Mutating a nanobody against Soj

The starting design is a 115-residue nanobody that sits against a mostly helical patch of Soj, a sporulation initiation inhibitor protein from Lactobacillaceae. The structures and every shift in binding described here come from computation, not measurement.

Target sequence: MVRVIALANQKGGVGKTTTALNIAAGLLKNGQKVLLIDLDPQSNATSGAGVDKKEINFDAYDVLISNRSVKSAILKRTDNFDILPSSPELAGAEIELTKKKNRQMILKRKIAQEKENYDFVIIDNPPALGLLSLNSLMAADSVLIPVQAEYFALEGLAQLKKTIDLVKEHGNLGLTIEGILMTMTTHTKISRQVVAEVEKHFPEETYSITIPRNVRLTEAPSFGQSIFDFAGFSSGARAYNKLVKEIISKDGTEESEPS

Starting nanobody: QVQLQESGGGLVQAGGSLRLSCAASGSISSNYDMTWYRQAPGKQREWVATMFSASVILYASSVEGRFTLSRDNAKNTVYLQMNSLKPEDTAVYYCNLFEGFKSYWGQGTQVTVSS

Predicted complex (target, then binder):
Amino acid sequence: MVRVIALANQKGGVGKTTTALNIAAGLLKNGQKVLLIDLDPQSNATSGAGVDKKEINFDAYDVLISNRSVKSAILKRTDNFDILPSSPELAGAEIELTKKKNRQMILKRKIAQEKENYDFVIIDNPPALGLLSLNSLMAADSVLIPVQAEYFALEGLAQLKKTIDLVKEHGNLGLTIEGILMTMTTHTKISRQVVAEVEKHFPEETYSITIPRNVRLTEAPSFGQSIFDFAGFSSGARAYNKLVKEIISKDGTEESEPS
Amino acid sequence: QVQLQESGGGLVQAGGSLRLSCAASGSISSNYDMTWYRQAPGKQREWVATMFSASVILYASSVEGRFTLSRDNAKNTVYLQMNSLKPEDTAVYYCNLFEGFKSYWGQGTQVTVSS
């Protein structure tokens, strides 16, 4: 059964888009069919997937606001990889969505049929909680939470966790936490202390795998490449490979029952 | 320390309206969620609605279309406008603010809807 995984964090710069792109690429390397949905108006996942603006006929704005089908807006990248691209117009969608009936449920409705063509749907949403992020959480089966291994991560994480729990309890009963992923880790004392504090407070949810700070990870999207293609033997590539194998082998895939 | 004060409860006939207020005092950031709960005598506390930090709102199905959340940031106050009230809406209404690891509760305000 298809799994819909949303990436969420309330702070930008935590490696959310990098994680979305490299999870998608790693899933592809493991024979999975993947749809990447870019709901961030900054369009970093769209750019990082190598999409040229000239290729875009319809995008996520058109699907959410202009009633276009997901199928008409999807761009094929390979036989197993498709993308629903973003655009700057999504910045206005937060206001326009407030006028829609069942405004938090639009993405879920729109992808309900099309998602069945994939093994995984990965959603990269904007870092702040708004109607775009809420649409992502309502459509998702699970949330993966990248957290930068630096100061002040824990309070923001606690807030996001509570928000996810409220969405689960009152909007999406099936929603689970895929995992908390510590990103941009270093060998410093401070980085290790932050990782330890997150693990202490969220022992069930925190991956043992961490994503190191790695310049190759930040460079790869500029070339439209995954870390696997750009620097396949880097520490970043090895870390994401381990993460993807855990996602595939974990009961999340085995728990994909018809719902 | 954040303190919450609910107000606006009272007795109203079925079909009527009330507006509840939850005023927050103390040092709070703009990154909080505000939730209304209600508890009828002998029943468990029931979720009513949440305004997330970005002003995105989720309502319980039992009140959607009748209740409206809004916020006045200048006053650090969240309002629950309750229209088309039913006897089943009779309860003590509590506001809750969640910020970081901290959860704050008000003392509650009684709403009684007579038939």

Residues are numbered sequentially along each chain, not by an antibody scheme. In CDR1, Asp33 hydrogen bonds to Soj's Gln159 and Thr163. CDR2 lays Phe52, Ala54, Val56 and Leu58 over a largely hydrophobic surface that includes Soj's Leu129, Leu134 and Leu166. From CDR3, Phe98 rests against the target's Gln159 and Lys162, and Phe101 against its Leu154, Ala158 and His201. Framework Trp47 leans on Soj's His170.

Each candidate carries one nanobody mutation and is compared with the incumbent, the best design so far.

1. Problem: What does T50Y do in CDR2? Solution: Predicted affinity decreases sharply. Thr50 only grazes Soj's Leu166, and with tyrosine there the nanobody has no reliable modelled position on the target. The large ring may simply not fit, though there are no new contacts to confirm this. The starting design remains the incumbent.

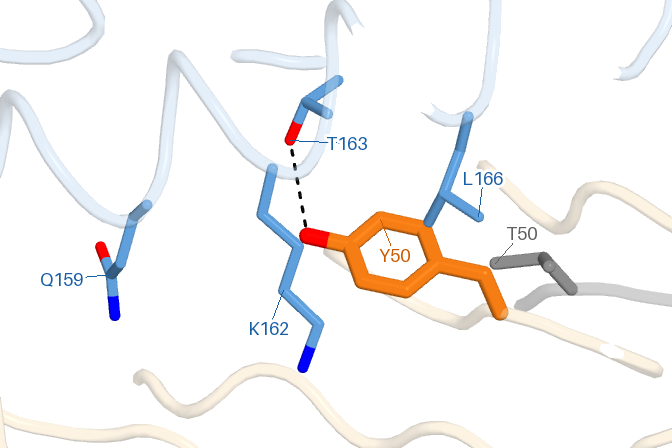
T50Y near Soj's Gln159, Lys162, Thr163 and Leu166, with the old side chain gray, the new one orange and target residues blue. These views use one predicted model apiece and draw its polar contacts as dashes; the discussion ignores those that don't recur across predictions.

2. Problem: How does Y32F, which removes a hydroxyl from CDR1, fare? Solution: It brings a large increase in predicted affinity. Tyr32 brushes Soj's Gln159, while Phe32 makes no lasting contact with the target. Elsewhere, the nanobody's Phe98 gains packing against Soj's Ala158, and its Asp33 and Gly100 lose their hydrogen bonds to Gln159. The loops may settle differently, but these contacts do not explain so large a gain. This candidate becomes the incumbent.

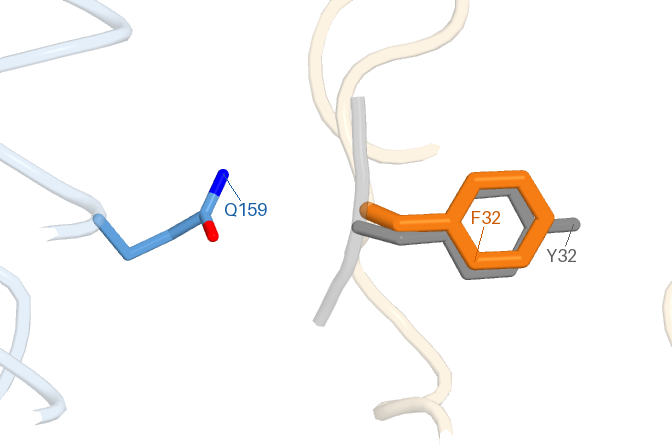
Y32F shown with Soj's Gln159.

3. Problem: What happens when I57K puts a positive charge in CDR2? Solution: Predicted affinity decreases. Isoleucine and lysine both make only glancing contact with Soj's Arg103. Repulsion between like charges is conceivable, but the contacts reveal no clear cause. Ile57 stays.

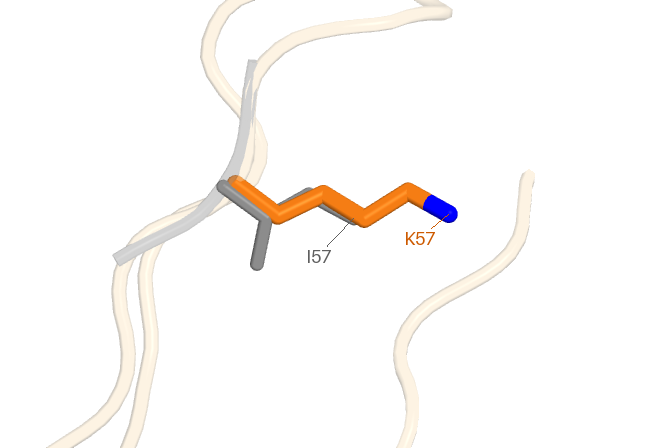
I57K, with no target residue close enough to draw.

4. Problem: What follows from F98V, a smaller side chain in CDR3? Solution: The result is a decrease in predicted affinity. Phe98 packs against Soj's Ala158 and Lys162, whereas valine reaches only Lys162. The nanobody's Asp33 and Gly100 recover their hydrogen bonds to Gln159, which apparently does not make up for losing the ring's broad surface. Phe98 is kept.

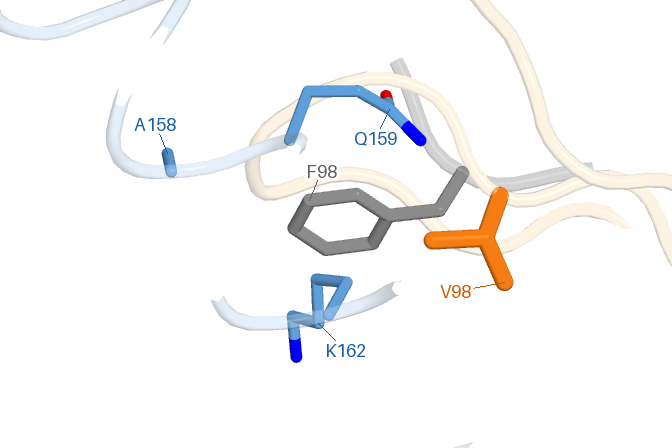
F98V beside Soj's Ala158, Gln159 and Lys162.

5. Problem: How does CDR3 respond to G100N? Solution: Predicted affinity goes down. Gly100 has no stable target contact in this incumbent, and asparagine adds just a faint touch on Soj's Glu155. The loop may rely on glycine's backbone freedom, although the contacts cannot show that. The mutation is dropped.

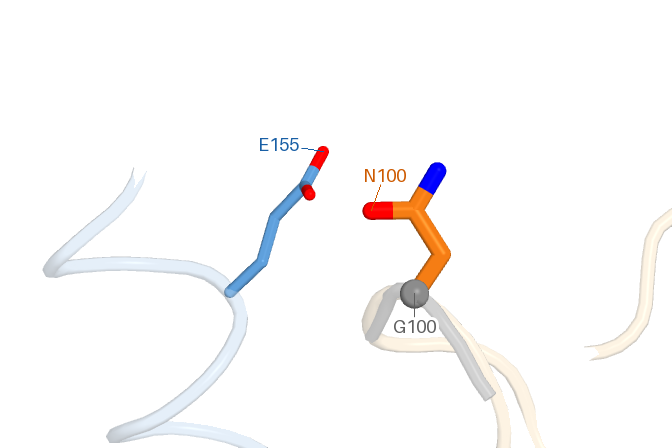
G100N shown with Soj's Glu155.

6. Problem: What comes of D33I, which trades a charge for a hydrocarbon in CDR1? Solution: Predicted affinity increases. Asp33 hydrogen bonds to Soj's Thr163 and packs against Leu166, while isoleucine packs against Lys162 and Thr163. The backbone of the nanobody's Asn31 gains a hydrogen bond to Gln159, though Val56 loses contact with the target's Leu131 and Phe98 with its Ala158. Lysine and threonine both offer nonpolar carbon surface, and covering it with isoleucine plausibly costs less than stripping water from aspartate. The incumbent is now Y32F+D33I.

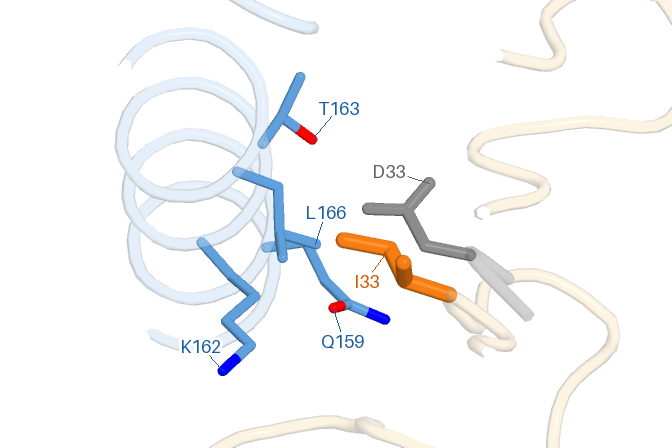
D33I among Soj's Gln159, Lys162, Thr163 and Leu166.

7. Problem: What is the effect of F98Y, an added hydroxyl in CDR3? Solution: Predicted affinity is essentially unchanged. Phe98 now packs against Soj's Gln159 and Lys162, and tyrosine retains the Lys162 contact. Set beside the valine result, this suggests that the ring matters and the hydroxyl adds little. The incumbent stands.

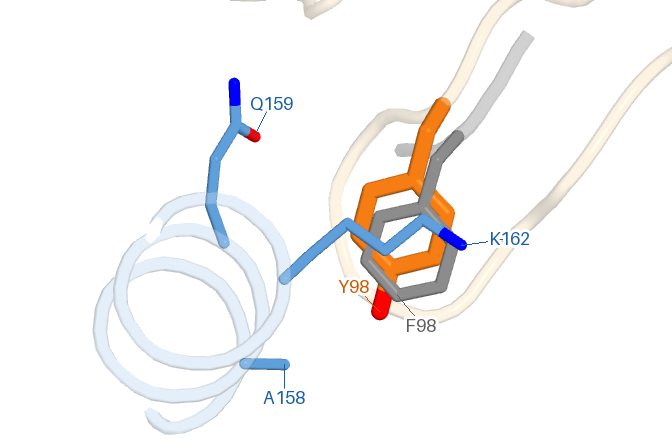
F98Y beside Soj's Ala158, Gln159 and Lys162.

8. Problem: Where does V56A, a trim in CDR2, leave the design? Solution: Predicted affinity increases substantially. Val56 packs against Soj's Leu129, Gly130 and Leu134, and alanine keeps the contacts with Gly130 and Leu134. Its neighbors on the nanobody gain hydrogen bonds, Ser53 to the backbone of Leu129 and Ser55 to Glu94. The smaller side chain probably lets the loop settle close enough for these serines to reach their partners. Y32F+D33I+V56A takes over as the incumbent.

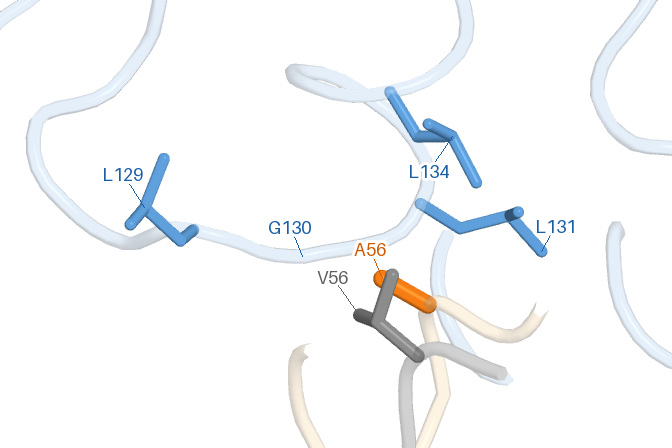
V56A with Soj's Leu129, Gly130, Leu131 and Leu134.

9. Problem: What does proline do in CDR2, as S53P? Solution: This candidate's predicted affinity decreases. Ser53 hydrogen bonds to the backbone of Soj's Leu129, while proline, which has no donor to offer, only skims Gln159. The nanobody's Ala54 gains packing against Leu129, but Ser55 loses its bond to Glu94. The rigid ring likely disturbs the loop's hydrogen bonding beyond its own position. Ser53 remains.

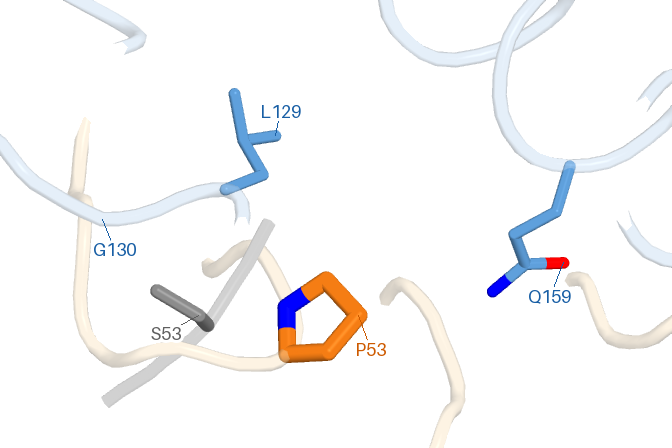
S53P with Soj's Leu129, Gly130 and Gln159.

10. Problem: How does L58N, a polar replacement in CDR2, compare? Solution: A decrease in predicted affinity follows. Leu58 packs against Soj's Gln104 and Leu134. Asparagine instead hydrogen bonds to Gln104 and the backbone of His170, and the nanobody's Phe52 picks up Leu134. New hydrogen bonds often just replace bonds to water, so they may be worth less here than leucine's hydrophobic packing. Leu58 is retained.

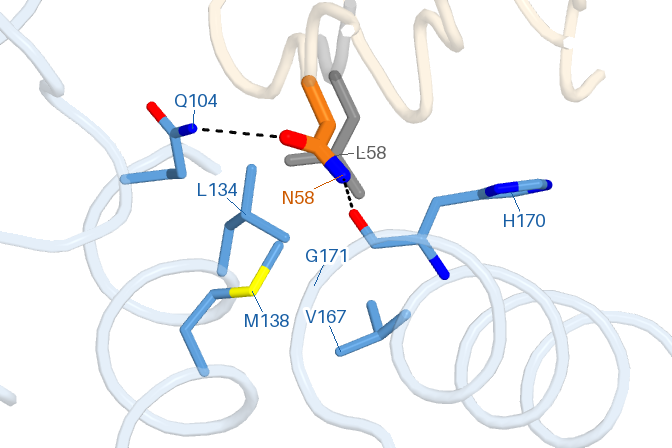
L58N among Soj's Gln104, Leu134, Met138, Val167, His170 and Gly171.

11. Problem: What does I57K do now that D33I+V56A are in place? Solution: Predicted affinity holds steady. Either side chain at this CDR2 position now just brushes Soj's Leu134 rather than Arg103. The earlier penalty therefore seems to depend on the surrounding design, and lysine helps in neither setting. The incumbent keeps Ile57.

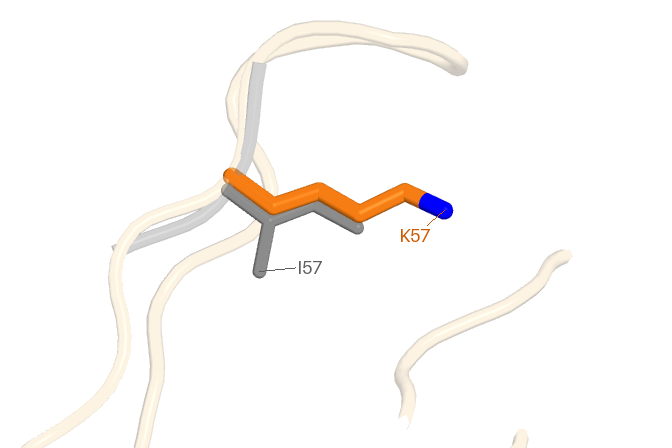
I57K in the later design, with no target residue near enough to draw.

12. Problem: What results from S103D, a negative charge in CDR3? Solution: There is little change in predicted affinity. The nanobody's Ser103 has no consistent target contact, whereas aspartate forms a salt bridge with Soj's Lys162. If the pair is exposed, screening by water could explain why it adds so little. The mutation is not carried forward.

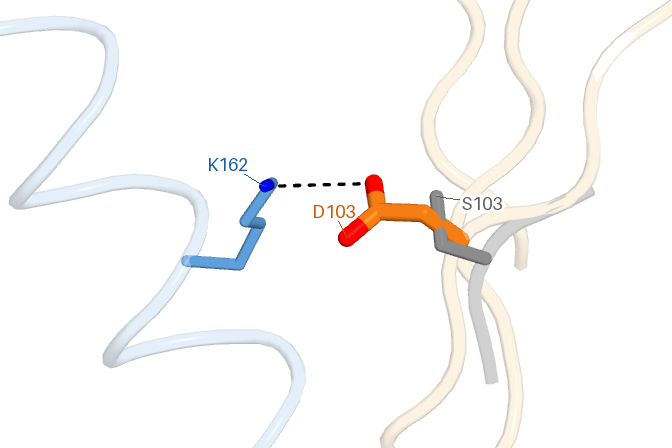
S103D shown with Soj's Lys162.

13. Problem: How does I33L, a change of branching in CDR1, turn out? Solution: Predicted affinity stays about level. Ile33 packs against Soj's Gln159, Lys162 and Thr163, and leucine keeps Lys162 and Thr163. Hydrophobic character at this size appears to matter more than exact shape. Ile33 stays in place.

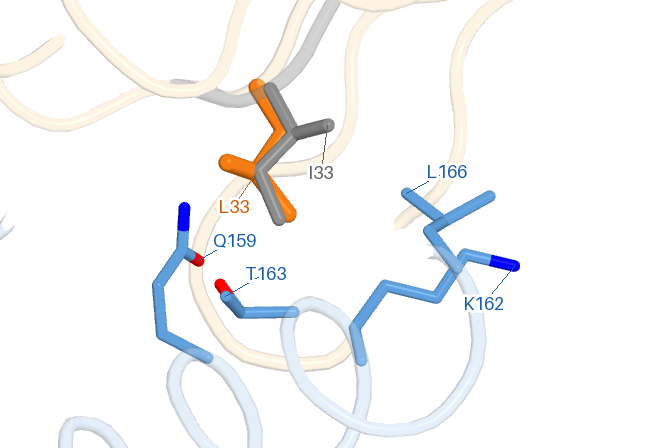
I33L among Soj's Gln159, Lys162, Thr163 and Leu166.

14. Problem: What does an extra methyl group in CDR2 do, as S55T? Solution: It leaves predicted affinity much the same. Both serine and threonine hydrogen bond to Soj's Glu94 and the backbone of Leu131. Threonine also packs against Thr98, with no evident benefit, so the shared hydroxyl is probably the useful feature. The incumbent is unchanged.

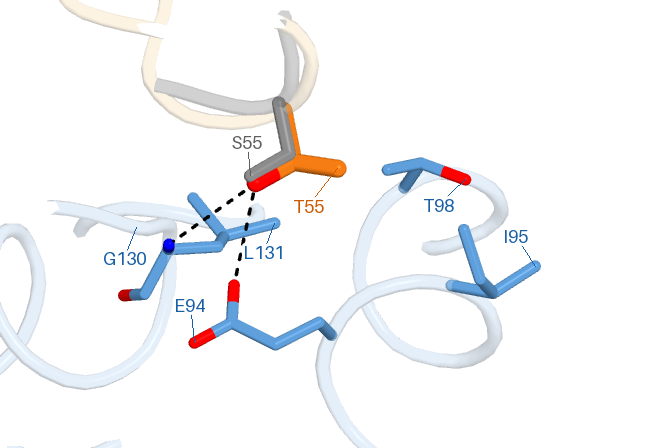
S55T with Soj's Glu94, Ile95, Thr98, Gly130 and Leu131.

The best design overall is Y32F+D33I+V56A. Its predicted affinity is far higher than that of the start, and its interface is modelled with confidence.

Final nanobody: QVQLQESGGGLVQAGGSLRLSCAASGSISSNFIMTWYRQAPGKQREWVATMFSASAILYASSVEGRFTLSRDNAKNTVYLQMNSLKPEDTAVYYCNLFEGFKSYWGQGTQVTVSS

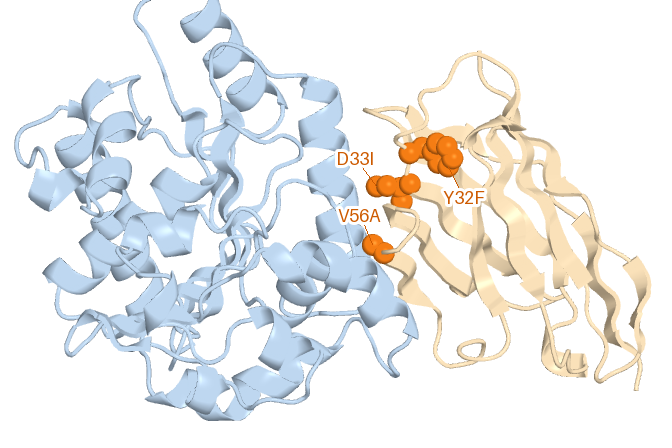
The whole final complex, with Soj pale blue, the nanobody pale orange and the side chains that differ from the start as orange spheres.

So what does Soj want from a binder? Along its helix from Leu154 to His170, the predictions favor nonpolar cover. That means isoleucine or leucine at nanobody position 33, against the target's Lys162 and Thr163, and an aromatic ring at 98, against Lys162. The nanobody's Trp47, Phe52 and Phe101 also pack along this stretch, though none was varied, while the backbones of Asn31 and Gly100 hydrogen bond to Soj's Gln159. Phenylalanine is strongly preferred to tyrosine at 32, for reasons the contacts leave open.

Around Soj's loop at Leu129 and Gly130, the predictions favor small CDR2 side chains: alanine at 56, serine at 53 to bond with the target backbone, and serine or threonine at 55 to reach Glu94. Beside them, leucine at 58 covers the target's Gln104 and Leu134.

The predictions argue against tyrosine at nanobody position 50 above all, and also against proline at 53, valine at 98 and asparagine at 58 or 100. Added charge at 57 or 103 brings no predicted gain, even when it forms a salt bridge.